Designing a minibinder for a Curtobacterium RNase H domain protein

A tryptophan flanked by leucine and valine stands out in a strand near the start of the target chain, with a leucine-rich loop before it and several acidic residues after it. The target is an RNase H type-1 domain-containing protein from an unclassified Curtobacterium, and the sequence shown may be one domain of it.

Target sequence: MTLLDGILWVEVDDRHWEGSSGQVLVGIVSWEDGYAVRSTGGEVRGTHSTLDSAKAQLEGWIRWLDSNSTR

The binder is a 79-residue helical minibinder, which begins without a reliable predicted placement on the target.

Starting design: SEAERIIRQINRVVRNTYFYIQLILRVIRRNLEKIEESPEEAERIKKRIKRQIRQARRVLEEARNKIEELLKRLEEALQ

Here is the predicted structure of the unmutated complex.
Amino acid sequence: MTLLDGILWVEVDDRHWEGSSGQVLVGIVSWEDGYAVRSTGGEVRGTHSTLDSAKAQLEGWIRWLDSNSTR
Amino acid sequence: SEAERIIRQINRVVRNTYFYIQLILRVIRRNLEKIEESPEEAERIKKRIKRQIRQARRVLEEARNKIEELLKRLEEALQ
Repeated sequence: MTLLDGILWVEVDDRHWEGSSGQVLVGIVSWEDGYAVRSTGGEVRGTHSTLDSAKAQLEGWIRWLDSNSTR
Repeated sequence: SEAERIIRQINRVVRNTYFYIQLILRVIRRNLEKIEESPEEAERIKKRIKRQIRQARRVLEEARNKIEELLKRLEEALQ
């Protein structure tokens, strides 16, 4: 998966990451007592022990949306 | 037409690339301001900025490769 085909993650600071797809912010990850991922529209919510798993949850949802947009 | 479809794909890559570079640059500017606010964290913040610069370079390289592929397809569509 290339950067242009998935979610671009940018570390804003030590506790916040923003994920974008195309020209749209699609979600964030924040750290307080674990890594919390949320989509911008609220469709995805989760708490994870690692940053990678939090990112993966949102990335999986985006792949699912892309798959269904061709139907 | 096939050519028109390919041109639209190229335009989308250009627009997305512009957006990603601008986003990364805005984050870099904020981190440069944090260095002035907290000099004791300067080395940690500089390492973050270096990662952000590498990410911007990767975005540009991927965009170049994709546009070159699409331009080749555009030439083929003119046959």

All structures and outcomes here come from computation, and none is measured in an experiment. Each mutant is made from the current lead, the best design so far, and compared with it. Substitutions are always in the binder.

What does N31I do, putting a branched hydrocarbon in place of an amide in helix 1, where no contacts can yet be assigned?

Result: The mutant ranks worse than the starting design. Neither has a dependable pose, so contacts cannot explain the difference.

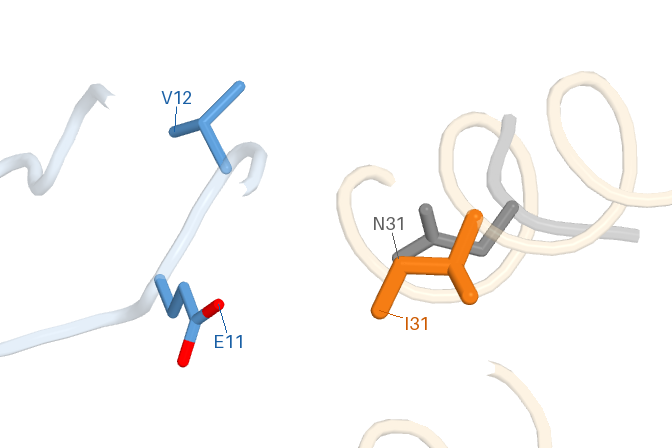
N31I is shown near target E11 and V12, with the old side chain gray, the new one orange and the target's residues blue. Here and below, any dashes link polar atoms that lie close in one sampled model; the text follows the consensus of the predictions, so the two can differ.

How does R30E fare, reversing the charge of the neighboring arginine, whose partners are also undefined?

Result: It scores below the starting design. The placement stays uncertain and offers no structural reason.

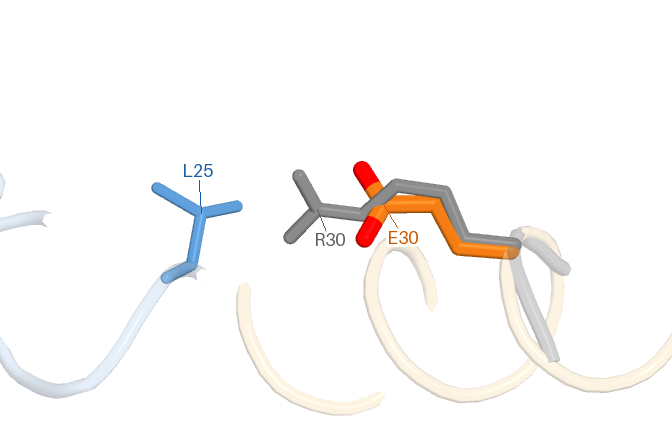
R30E is shown with target L25, the old binder laid onto the new pose.

What happens with L23V/E62M, which shortens a helix 1 leucine and trades a helix 2 glutamate for methionine in the still unplaced binder?

Result: The pair ranks far better and becomes the current lead. A credible pose appears, with binder M62 lying against target M1, T2 and L3, and binder V23 just grazing target V10 and S20. Methionine plausibly suits that largely nonpolar loop better than a charged residue does, but neither substitution can be credited alone.

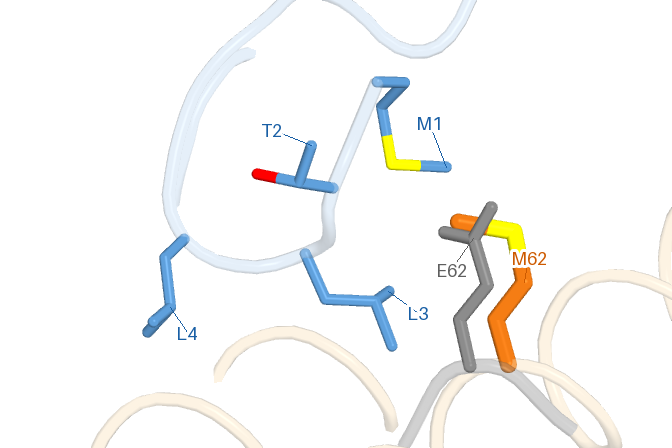
E62M is shown with target M1, T2, L3 and L4.

Binder V23 only brushes target V10 and S20. What follows from V23F, which puts an aromatic ring there?

Result: The modelled interaction gets much stronger, and F23 is carried forward. The ring rests on target V10, E18 and S20, probably covering strand surface that valine is too short to reach. Elsewhere, binder Q9 meets target L4, while binder M62 loses target T2.

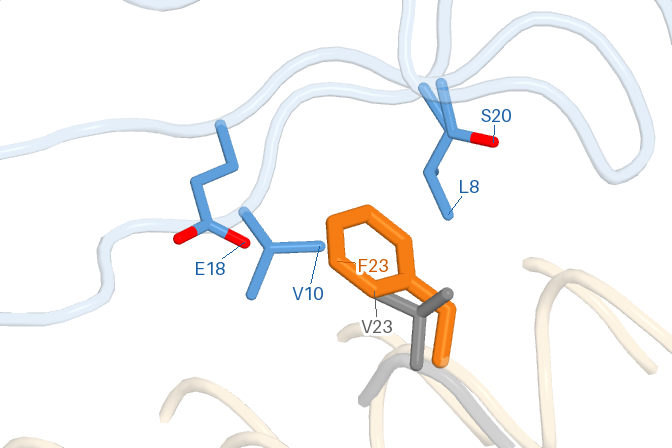
V23F is shown with target L8, V10, E18 and S20.

Next along helix 1, binder I24 sits against target L8. What is the effect of the small, polar side chain in I24S?

Result: This mutant scores far below the current lead and has no trustworthy pose. Serine likely offers too little nonpolar surface to cover the target leucine.

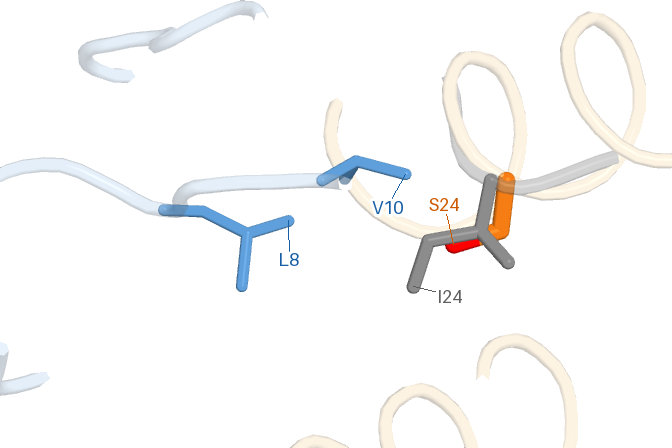
I24S is shown with target L8 and V10, the mutant laid onto the earlier design's pose.

Binder F23 covers target V10, E18 and S20, while R48 in helix 2 lies along target E11 and D13 and forms salt bridges with E11 and D14. How does F23L/R48E compare?

Result: It ranks far worse, and its placement becomes uncertain. Glutamate may be repelled by the acidic patch, and leucine may cover less than the ring, but their shares cannot be separated.

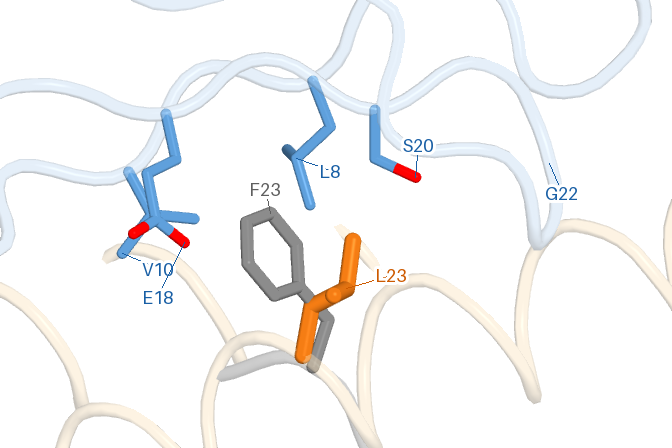
F23L is shown with target V10, E18 and S20, the mutant laid onto the earlier design's pose.

Binder N16 in helix 1 and Q55 in helix 2 hydrogen-bond to the target backbone at L3 and W9, respectively. What does N16L/Q55F do?

Result: The modelled interaction gets much weaker, with no reliable pose. Neither new side chain can make those hydrogen bonds, so the loss of either or both is a likely cause.

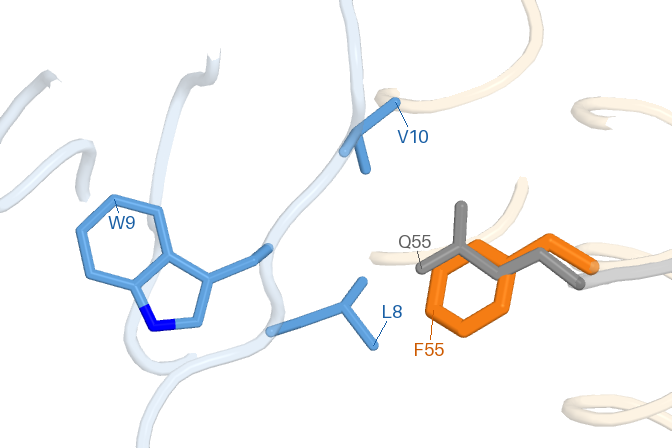
Q55F is shown with target L8, W9 and V10.

Binder V27, a turn beyond F23, nestles against target V10 and V12. What comes of enlarging it with V27F?

Result: The mutant ranks far worse and cannot be placed with confidence. Valine may already fill the available space, leaving no room for a ring.

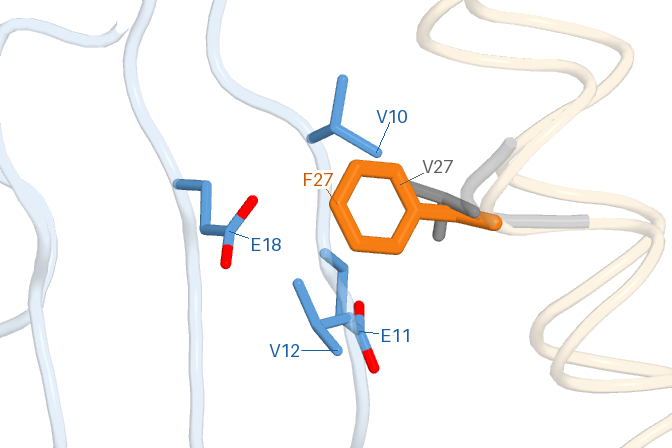
V27F is shown with target V10, E11, V12 and E18.

Binder Y20 in helix 1 touches target L3, L8, S20 and G22 and hydrogen-bonds to the G22 backbone. Binder K66 in helix 2 leans on target L4. How does Y20W/K66L fare?

Result: It scores below the current lead. Binder W20 contacts target L4, G6, L8 and G22 and bonds to the S20 backbone, while binder L66 spans target M1 through L4. Among other shifts, binder M62 loses target M1 and L3. The rearrangement may cost more than it gains, though either substitution could be responsible.

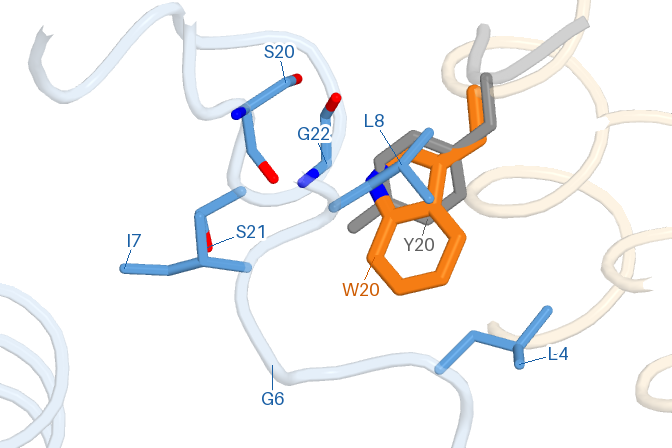
Y20W is shown with target L4, G6, L8, S20 and G22.

In helix 1, binder V13 meets target L3 and L4. What happens when V13M supplies a longer, more flexible side chain?

Result: The design ranks far worse. Methionine keeps only target L4, and binder R12 loses both its packing and its backbone hydrogen bond there. The extra length probably displaces the target loop.

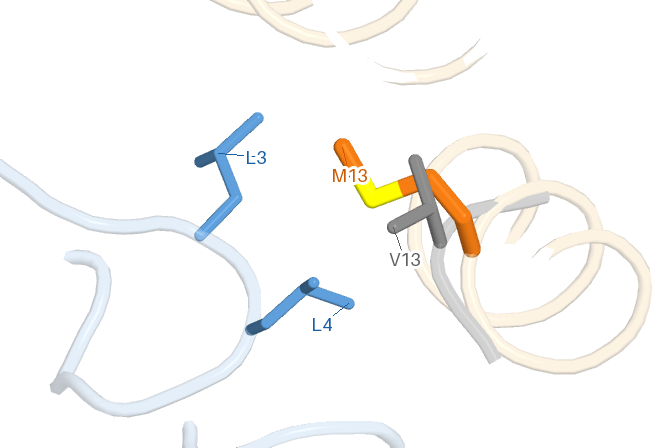
V13M is shown with target L3 and L4.

In helix 2, binder Q52 hydrogen-bonds to the backbone of target E11, and binder K66 touches target L4. What does making both nonpolar with Q52L/K66M do?

Result: The mutant scores above the current lead and replaces it. Binder M66 lies across target T2, L3 and L4, binder M62 regains target T2, and binder L52 only skims target V10 and E11. Binder Q9 loses target L4. Broader coverage of the loop may outweigh the lost hydrogen bond, but neither substitution is tested alone.

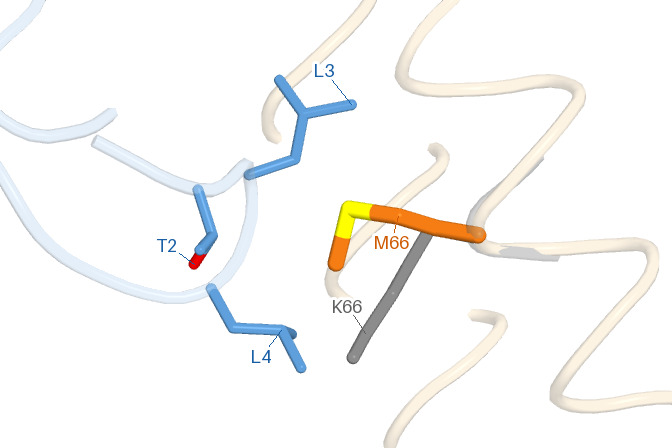
K66M is shown with target T2, L3 and L4.

How does F23Y compare, adding a hydroxyl to the binder ring that rests on target V10, E18 and S20?

Result: The modelled interaction gets much weaker. Tyrosine hydrogen-bonds to target E18 but leaves S20, and binder Y20, I24 and V27 lose target S20, L8 and V12, respectively. Accommodating the hydroxyl seems to shift the helix, sacrificing packing for a polar contact.

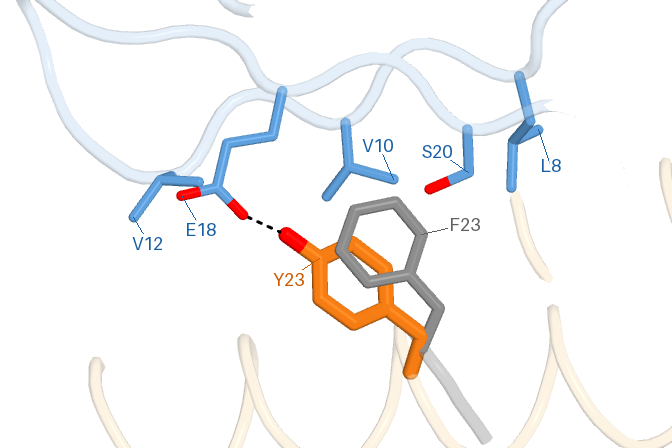
F23Y is shown with target L8, V10, V12, E18 and S20.

Binder F19 in helix 1 touches target Q23, and binder V59 in helix 2 scarcely reaches target L3 and L8. What is the effect of F19Y/V59L?

Result: The ranking is essentially unchanged, and the current lead stays. Binder Y19 adds contact with target G22 and a hydrogen bond to Q23, and binder L59 settles against target L3 and L8. Binder M62 and M66 lose target M1 and T2, respectively, so gains and losses may cancel.

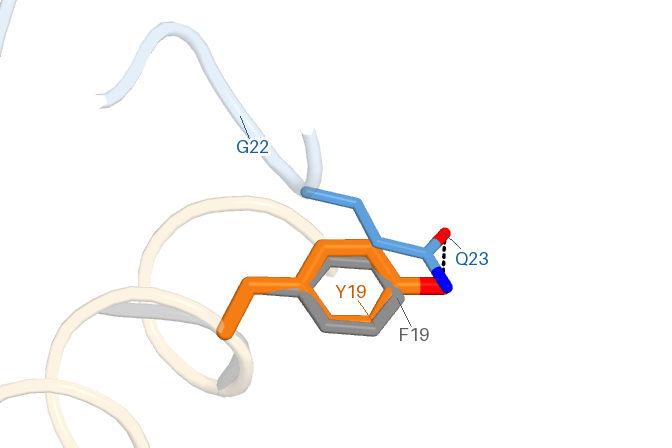
F19Y is shown with target G22 and Q23.

What about I24Y, which puts a large aromatic group where the binder's isoleucine meets target L8?

Result: It ranks far worse, without a dependable pose. Since serine also fares poorly, this position appears to need a medium-sized nonpolar side chain.

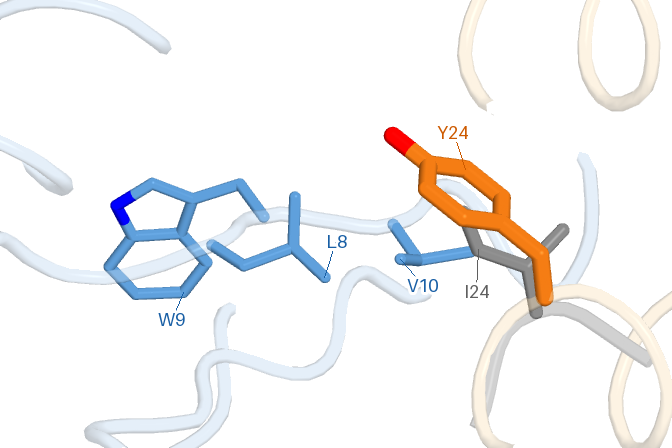
I24Y is shown with target L8, W9 and V10.

Binder F19 contacts target Q23, and binder V27 contacts target V10 and V12. What happens when F19L/V27L makes both leucine?

Result: The pair scores far below the current lead, and its placement is unresolved. Crowding at position 27 would agree with V27F, although losing the ring at 19 may also matter.

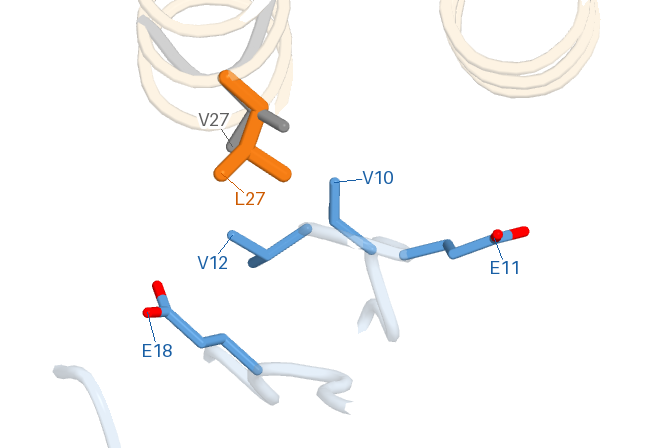
V27L is shown with target V10, E11, V12 and E18, the mutant laid onto the earlier design's pose.

Binder N16 bonds to the backbone of target L3, and binder F23 spans target V10, E18 and S20. How does N16I/F23L fare?

Result: The modelled interaction gets far weaker. Binder I16 touches target Q23 and lacks the backbone bond, while binder L23 reaches only target V10. Binder R12 also loses its hydrogen bond to target L4. Poorer anchoring of the loop and reduced strand coverage could each contribute.

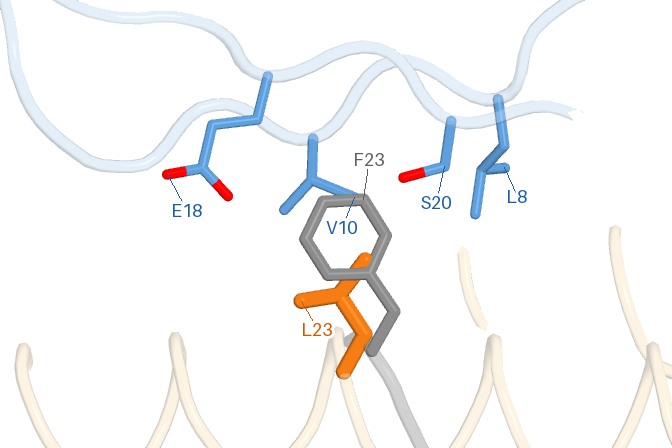
F23L is shown with target L8, V10, E18 and S20.

Binder R44 in helix 2 forms a salt bridge with target D14. What does R44K, exchanging one basic residue for another, do?

Result: It scores about level with the current lead and is not kept. Lysine retains the salt bridge and lies against target D14, suggesting that either positive side chain serves.

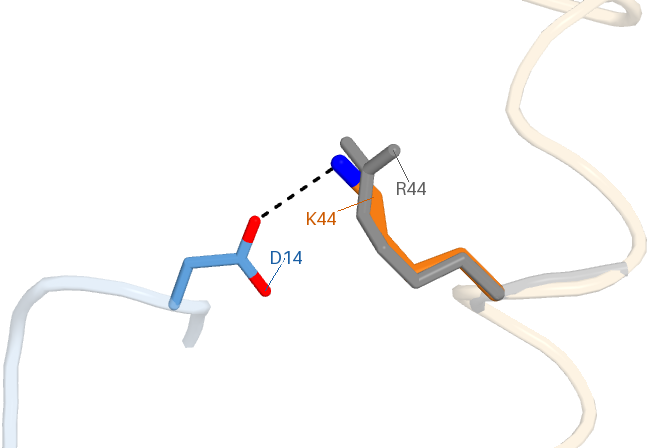
R44K is shown with target D14.

Binder Y20 sits among target L3, L8, S20 and G22, bonding to the G22 backbone. What follows when Y20Q replaces it with a polar amide?

Result: The mutant ranks far worse. Glutamine touches only target L8, and although binder N16 and F19 find new contacts, binder R12 and V13 lose target L4 and L3, respectively. The tyrosine probably ties the target's loops and strands into one contact surface.

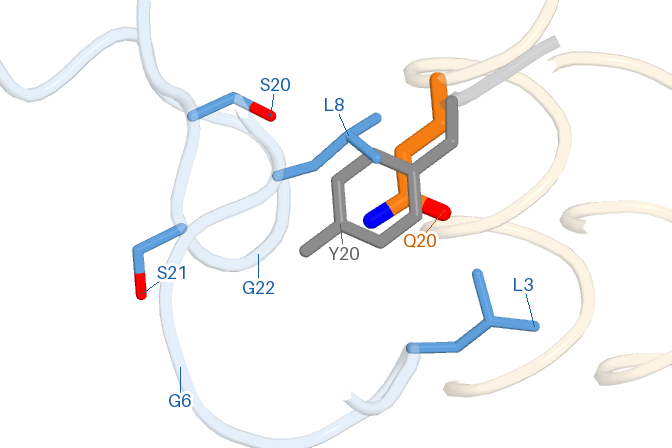
Y20Q is shown with target L3, L8, S20 and G22.

Binder R12 in helix 1 lies against target L4 and bonds to its backbone, while binder R48 pairs with target E11 and D14. How does R12E/R48N compare?

Result: It scores far below the current lead, with no reliable pose. Both mutants that remove R48 fare badly, consistent with a need for positive charge there, but each carries a second substitution that could be responsible.

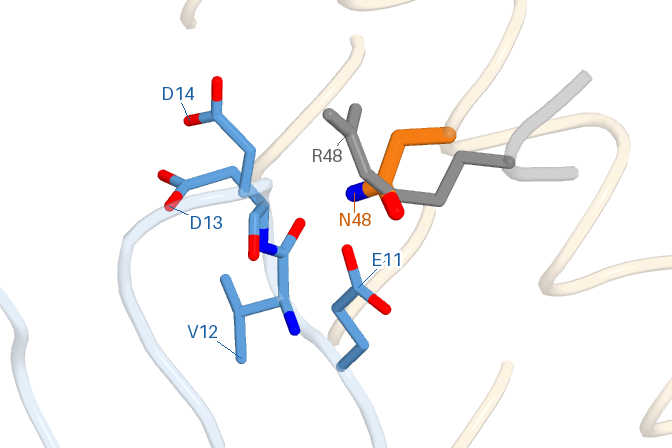
R48N is shown with target E11, V12, D13 and D14.

The best design overall is L23F/Q52L/E62M/K66M, which ranks far better than the starting design and has a confidently predicted interface.

Final design: SEAERIIRQINRVVRNTYFYIQFILRVIRRNLEKIEESPEEAERIKKRIKRLIRQARRVLEMARNMIEELLKRLEEALQ

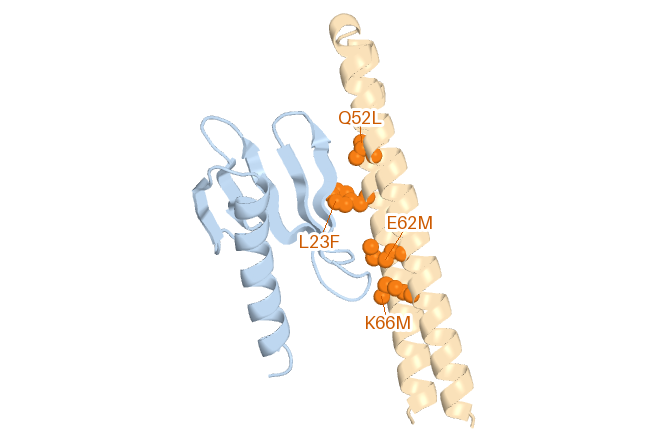
The final complex is shown with the target pale blue, the binder pale orange and side chains that differ from the start as orange spheres.

Against this target, the predictions favor a closely fitted nonpolar center on binder helix 1. That means tyrosine at 20, phenylalanine at 23, isoleucine at 24 and valine at 27, together covering target L8, V10, V12 and the surface from E18 to G22. For the target's N-terminal loop, they favor a compact valine at binder position 13 and methionines at 62 and 66, although each methionine arrives alongside another substitution.

Around that center, the favored design keeps binder R12, N16, N31 and Q55 hydrogen-bonded to the target backbone. Binder R30, K34, R44, R48 and R51 supply positive charge for target E11, D13, D14 and E18, and lysine serves about as well at 44.

The predictions argue against larger side chains at binder positions 13 and 27, a small polar or bulky aromatic residue at 24, and a smaller or hydroxyl-bearing residue at 23. They also disfavor losing the ring at 20. On the less certain evidence of paired substitutions, they favor leaving the backbone-bonding amides and the arginines at 12 and 48 in place.